The target was a glutathione S-transferase family protein from Sphingomonadaceae.

Target sequence: MPIDPQAETVLVALKNVPAFAHGLVRDLRVRWALEEIDRSYRTEIYEAMTPRPDGYREAWQPFGQVPALEADGVRLFESGAILLHLGEQDERLLPREPQARGDAYSWLIAALNTVEPAVMDLQWVDVFRAREGWTKEARPGFVDFLRVRLTHLEEAMEPDTWLAGTFSIADILMVTVLREIRHTDILDDYPKLKAYKERGEVRPAFIQALADQAADLGAPIKLGEPA

Starting nanobody, numbered sequentially along the chain: QVQLQESGGGLVQAGGSLRLSCAASGSIWGLATMGWYRQAPGKQRELVAHSDPDGNANYADSVKGRFTISRDNAKNTVYLQMNSLKPEDTAVYYCNALKLDYYFGILDYWGQGTQVTVSS

Structure prediction before any mutation:
Amino acid sequence: MPIDPQAETVLVALKNVPAFAHGLVRDLRVRWALEEIDRSYRTEIYEAMTPRPDGYREAWQPFGQVPALEADGVRLFESGAILLHLGEQDERLLPREPQARGDAYSWLIAALNTVEPAVMDLQWVDVFRAREGWTKEARPGFVDFLRVRLTHLEEAMEPDTWLAGTFSIADILMVTVLREIRHTDILDDYPKLKAYKERGEVRPAFIQALADQAADLGAPIKLGEPA
Amino acid sequence: QVQLQESGGGLVQAGGSLRLSCAASGSIWGLATMGWYRQAPGKQRELVAHSDPDGNANYADSVKGRFTISRDNAKNTVYLQMNSLKPEDTAVYYCNALKLDYYFGILDYWGQGTQVTVSS
């Protein structure tokens, strides 16, 4: 069982996350990867809606975010960097054949740098700033831009395959990015992307990672204490 | 430009009451979880109460039943009504605003603090 209170690998995660973000917090990407390779880890859990403790940004993540990982004698942050680190150690996450490896690198960065910004602009106006007056006017432009990205991604995707030909960290990132617009029906217009996302979501490792994240959401802590 | 401005602190006898106020700029107020934290000399800062954007309130066990947090959306102001004050409530009280960024990090803003002193 990957999640293990005695594990030396430490994943920083959150609890008591607002309902709209359940199953979207980015420690899920790392939990999923660790489940795919059957690698033990424990969690260090912080309250989502309180300030991070003094020293958190210096010790774990300079922007106050999650995830962060302590593994193999190092601490690192950024879900993409963490996935690359794990993939360099296990070919189930990062293929070794040169073209497939290059494809995994390219699609990992594309998920983070090309697709996710468009997805998150929509999340910003629909969810994180929904009550601010400017968002209704901005939304159509953000939807248009997102649809350009999704159209190109749909055209690039082959049915019944993974982005690098085999399942990899690129798919962990891209599937979790596509999940971030689940509050809309936009993916209904992109049947290959919708099917691809759902193929990722039925993987046993994803299901276990999601269940473990959900379990951590209910763990009580005293106010003002680190988990 | 002042982002969070506290007022209402002071000296009060045990059993007394105080009302703290914190006015926030409109850019902060939006979907912020507004809260009060306190720090006594030699102790870590601790949550006293917070109110999410929907008005749901949460309290530290030490203040439940004695303190009430409330929001006035028209004035972008959060209040802490403190009743049945005890000497152990003596601390600097800080107003706090929390917003999530879209990577689920915390954007947090702090007031300068207001002293509450409860004499025995």

All structures and outcomes here were computed, and no affinity was measured.

## Mutant 1

With Leu100Tyr in place, the target was predicted to be engaged less well than by the starting sequence. Leu100, in the binder's CDR3, had rested against target Pro18, Met49 and Phe128. The mutant could not be placed reliably, so a poor fit of the larger, more polar ring was only an inference.

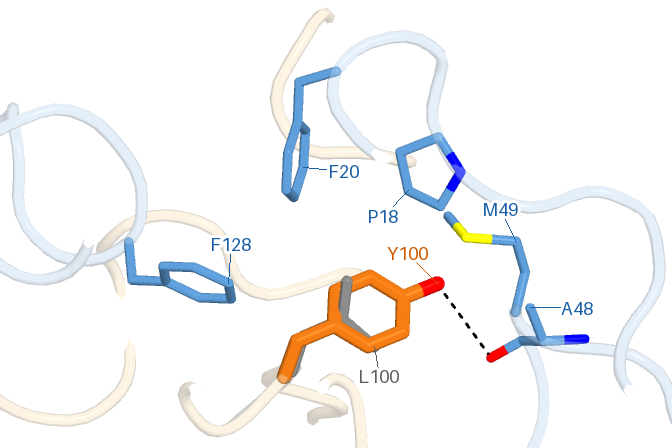
Leu100Tyr near target Pro18, Met49 and Phe128, with the old side chain gray, the new one orange and target residues blue. Throughout, dashed lines are the polar contacts of just the one model drawn; the description keeps to bonds found in a majority of the models.

## Mutant 2

Thr33Ser/Pro53Ser/Leu100Gly/Tyr102Met was predicted to reduce affinity, and its binding geometry was uncertain. Binder Thr33 and Pro53 had only grazed the target, whereas Leu100 and Tyr102 both met target Phe128, and Tyr102 also reached Met120 and Trp124. Lost hydrophobic contact was a plausible cause, though no substitution could be singled out.

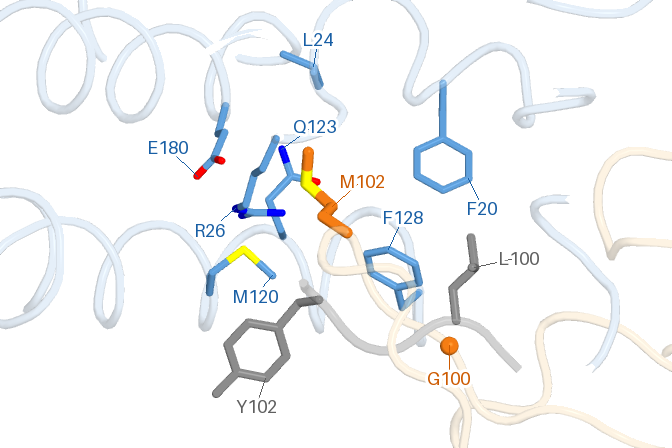
Tyr102Met and Leu100Gly near target Arg26, Met120 and Phe128.

## Mutant 3

Pro53Arg/Asp54Leu/Tyr103Phe/Leu107Pro yielded a binder predicted to be about equivalent to the parent sequence. In CDR2, Asp54Leu removed a salt bridge to target Arg131. In CDR3, Phe103 kept contact with target Gln65 but exchanged Arg26 for Met120. Neither Arg53 nor Pro107 engaged the target steadily. The salt bridge appeared dispensable, or was offset by new contacts, and the parent was kept.

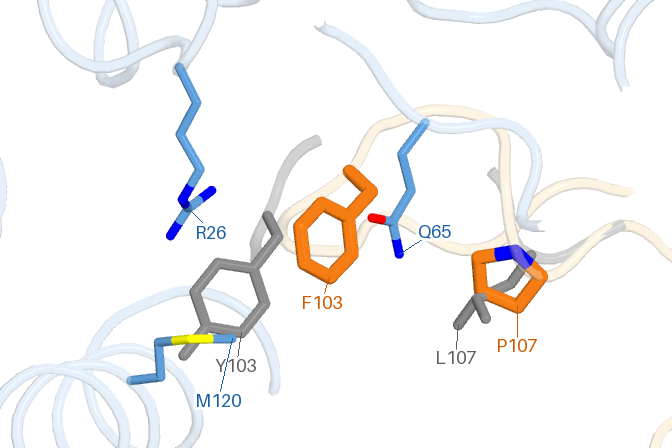
Tyr103Phe and Leu107Pro, with the old binder laid onto the new pose, and target Arg26, Gln65 and Met120.

## Mutant 4

As a result of Phe104Asp, predicted affinity increased greatly. Phe104, in CDR3, had lain against target Ala21, Val25 and Phe128. In a shifted pose, Asp104 formed a salt bridge with target Arg26 and a main-chain hydrogen bond with Val66, while binder Tyr102 gained a hydrogen bond to target Glu180. Pairing a carboxylate with the arginine probably anchored the loop better than the aromatic ring had. This mutant became the parent sequence.

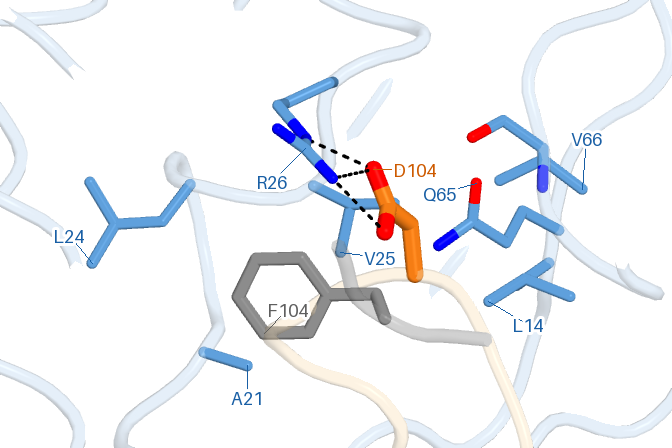
Phe104Asp among target Ala21, Val25, Arg26 and Val66.

## Mutant 5

Under Asn58Tyr, interaction with the target was predicted to be essentially unaffected. Asn58, in CDR2, had only brushed target Gly224, and the tyrosine found no lasting partner. The substitution was not retained.

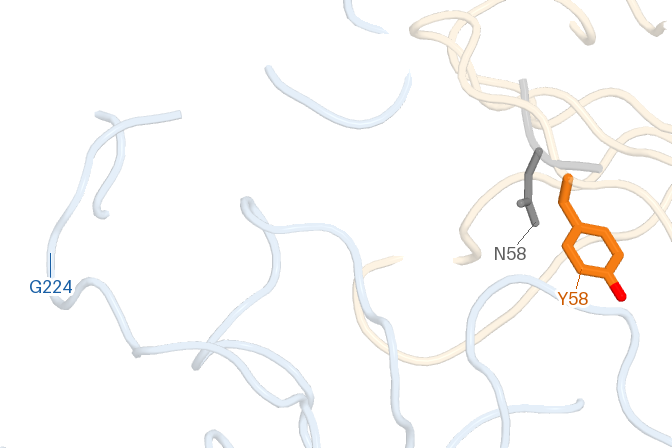
Asn58Tyr beside target Gly224.

## Mutant 6

The binder received Tyr102Asn, with little change in predicted binding. The tyrosine's hydrogen bond to target Glu180 and contact with Gln123 disappeared, but Asn102 hydrogen-bonded to Arg26 and still met Met120 and Phe128. Neighbouring binder Tyr103 picked up target Val25 and Met120, perhaps compensating. A ring at 102 thus seemed unnecessary, although the parent stayed unchanged.

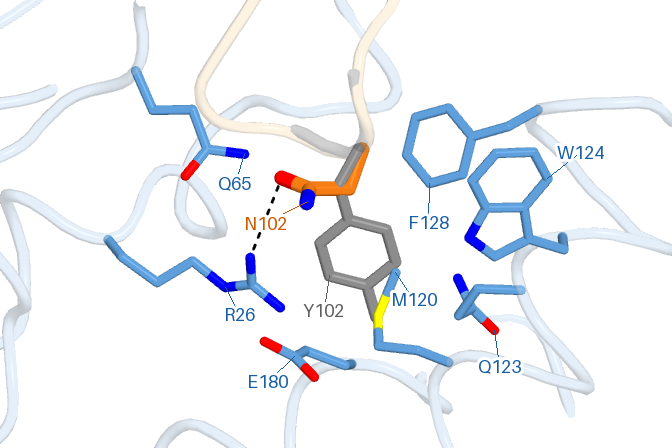
Tyr102Asn among target Arg26, Met120, Phe128 and Glu180.

## Mutant 7

With Asp104Asn in place, the target was predicted to be engaged far less well than by the parent sequence, and no dependable pose emerged. Asparagine has nearly the shape of aspartate but lacks its charge, suggesting that this parent relied heavily on the salt bridge to target Arg26.

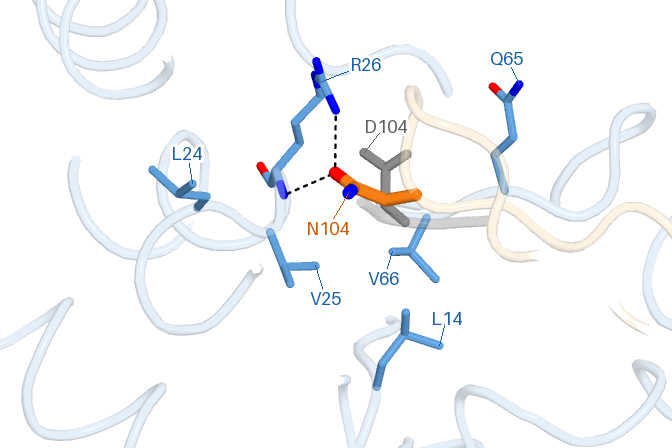
Asp104Asn near target Arg26 and Val66.

## Mutant 8

Ala57Thr/Tyr102Gly/Tyr103Pro/Ile106Arg was predicted to reduce affinity sharply. Position 57 made no steady contact either way, and Gly102 kept only glancing ones. Pro103 gave up the tyrosine's hydrogen bond to target Gln123 and its contacts with Phe20 and Ala21. Ile106 had lain against target Met49 and Arg52, and Arg106 now brought a positive charge close to that arginine. Repulsion, lost packing or altered loop geometry could each have contributed.

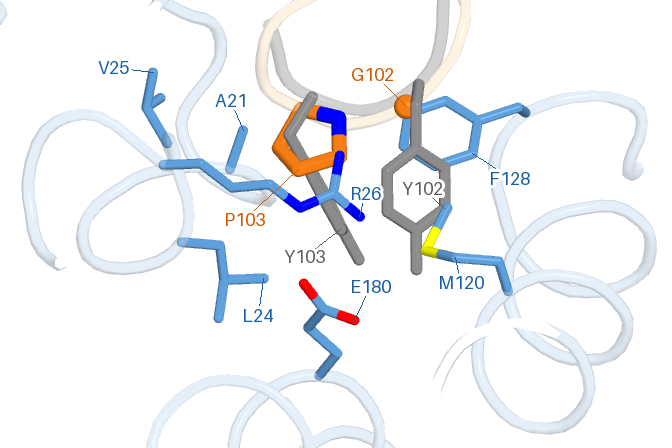
Tyr103Pro and Tyr102Gly near target Ala21, Leu24, Arg26 and Phe128.

## Mutant 9

Leu31Ile/His50Arg/Tyr102Arg/Asp108Gly yielded a binder predicted to be looser than the parent sequence. The pose shifted, and Ile31 in CDR1 left target Arg129 and Arg131 for Pro18, Phe20 and Val127. Arg102 formed a salt bridge with target Asp121, while Arg50 only skimmed Thr50. Both Gly108 and the binder's framework Tyr37 lost touch with target Pro51. The new ion pair apparently did not repay the disruption elsewhere.

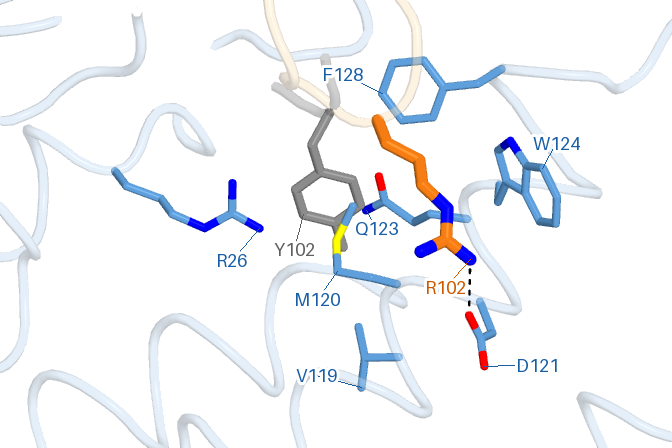
Tyr102Arg near target Met120, Asp121, Trp124 and Phe128.

## Mutant 10

As a result of Trp29Lys/Gly30Ser/Tyr102Gly/Ile106Gln, predicted affinity increased. Two previously unengaged CDR1 positions joined the interface: Lys29 lay along target Arg131, and Ser30 hydrogen-bonded to Glu132. Gly102 surrendered most of the tyrosine's contacts. Gln106 hydrogen-bonded to the backbone of target Thr50 and Arg52, which isoleucine's side chain could not do, and without the like charge of the earlier arginine. The new polar contacts plausibly helped, but no single substitution could be credited. All four entered the parent sequence.

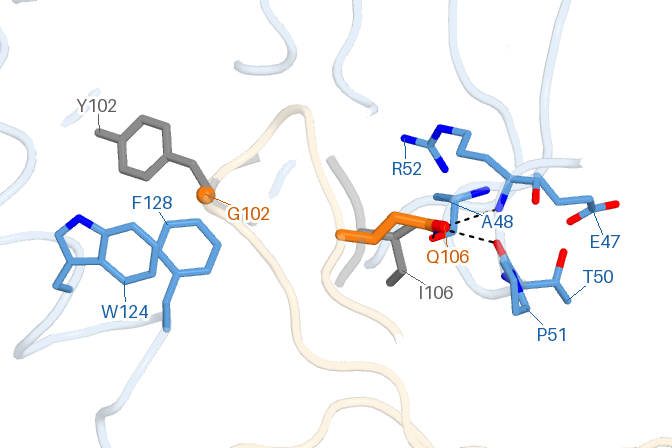
Ile106Gln and Tyr102Gly with target Thr50, Pro51, Arg52, Trp124 and Phe128.

## Mutant 11

Under Asn56Asp, the predicted interaction remained about the same. Asn56, in CDR2, had leaned on target Leu223, whereas the aspartate only grazed Lys222 and formed no salt bridge with it. The parent was kept.

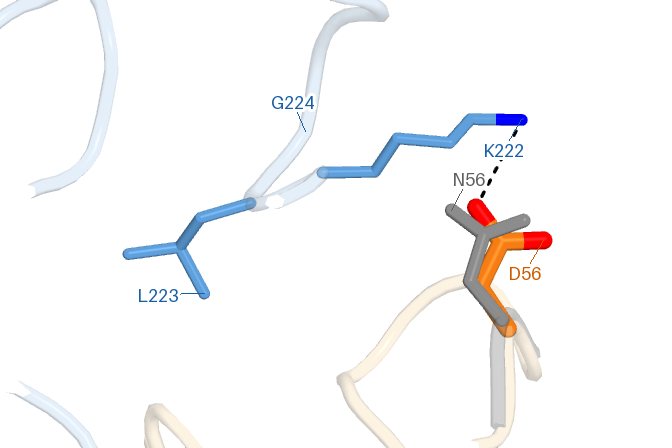
Asn56Asp beside target Lys222, Leu223 and Gly224.

## Mutant 12

Leu100Ala was introduced, and predicted binding declined. Alanine preserved both the contact with target Phe128 and the main-chain hydrogen bond to Arg129, so the contacts did not readily explain the loss. Since tyrosine had also fared worse here, leucine may have offered the best-fitting hydrophobic volume.

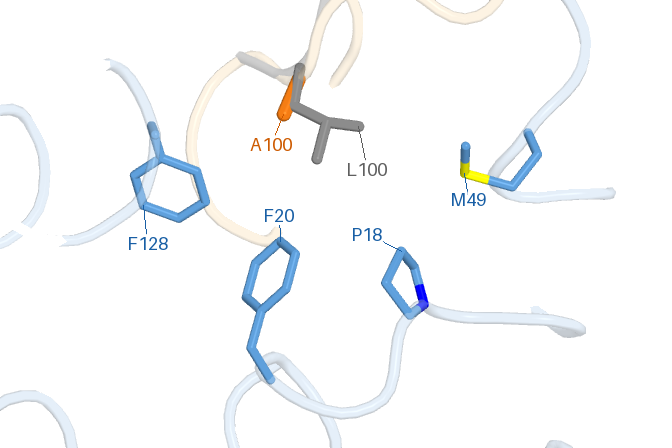
Leu100Ala near target Met49 and Phe128.

## Mutant 13

With Lys29Gln/Asp54Asn/Asn58Ser/Asp104Asn in place, the target was predicted to be engaged about as well as by the parent sequence. Gln29 drew back from target Arg131, Asn54 gained a hydrogen bond to it, and Ser58 made no steady contact. Asn104 lost the salt bridge but held hydrogen bonds to the backbone of target Arg26, Arg52 and Val66.

Asp104Asn alone had been very costly in an earlier parent. The contacts added since then, or the accompanying substitutions, may have made the charge less critical. None of the four was retained.

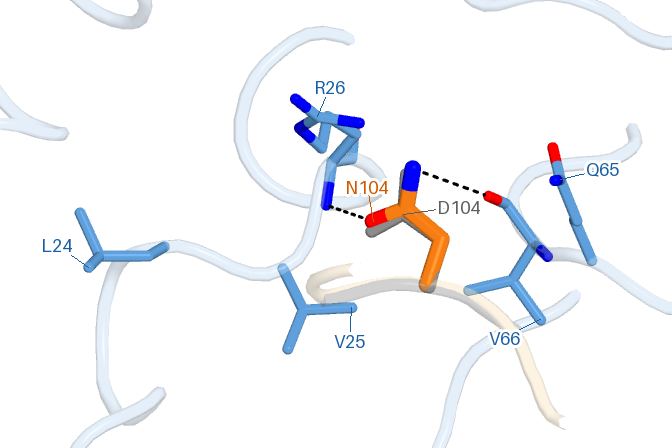
Asp104Asn beside target Val25, Arg26 and Val66.

## Mutant 14

His50Ile/Asn58Leu/Leu100Tyr/Gly102Trp was predicted to reduce affinity greatly. Ile50 met target Met49 and Leu58 found no partner. Tyr100 lay against target Arg129 but lost the leucine's Phe128 contact and main-chain hydrogen bond. Trp102 faced target Pro18, Ala21 and Ala48, rather than the Met120 region that glycine had bordered. Binder Lys99 also lost its salt bridge to target Glu132. The two large rings may have displaced CDR3, though their effects were not separated.

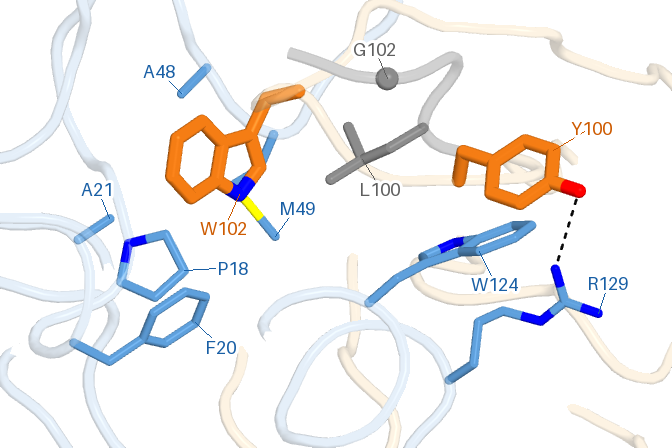
Gly102Trp and Leu100Tyr, with the old binder laid onto the new pose, near target Pro18, Ala21, Ala48 and Arg129.

## What the predictions favored

The best design was mutant 10, carrying Trp29Lys/Gly30Ser/Tyr102Gly/Phe104Asp/Ile106Gln relative to the start. Its interface was modelled with confidence, and its predicted binding was far better than that of the starting nanobody.

Final sequence: QVQLQESGGGLVQAGGSLRLSCAASGSIKSLATMGWYRQAPGKQRELVAHSDPDGNANYADSVKGRFTISRDNAKNTVYLQMNSLKPEDTAVYYCNALKLDGYDGQLDYWGQGTQVTVSS

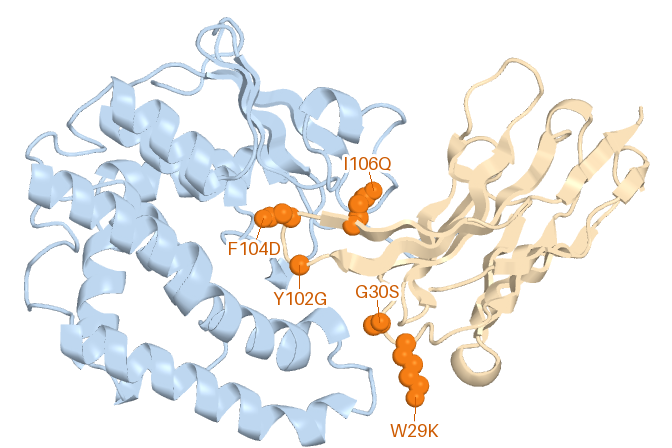
The final complex, with the target pale blue, the binder pale orange and side chains that differ from the start as orange spheres.

CDR3 carried most of the interface. The predictions favored aspartate at binder position 104, pairing with target Arg26 amid backbone hydrogen bonds, and leucine at 100 against target Phe128. Tyr103 contacted a largely hydrophobic patch and hydrogen-bonded to target Gln123, while neutral, polar Gln106 bound the backbone around target Pro51. Binder Leu98, Tyr37 and Trp110 covered that proline, and Ser30 and Lys99 supplied polar partners for target Glu132. Position 102 tolerated small residues, and the single changes at 56 and 58 mattered little.

The predictions disfavored replacing Leu100 with tyrosine or alanine, and removing the charge at 104 without other support. More tentatively, because these occurred only in combinations, they argued against proline at 103, tryptophan or arginine at 102, and a positive charge at 106 facing target Arg52.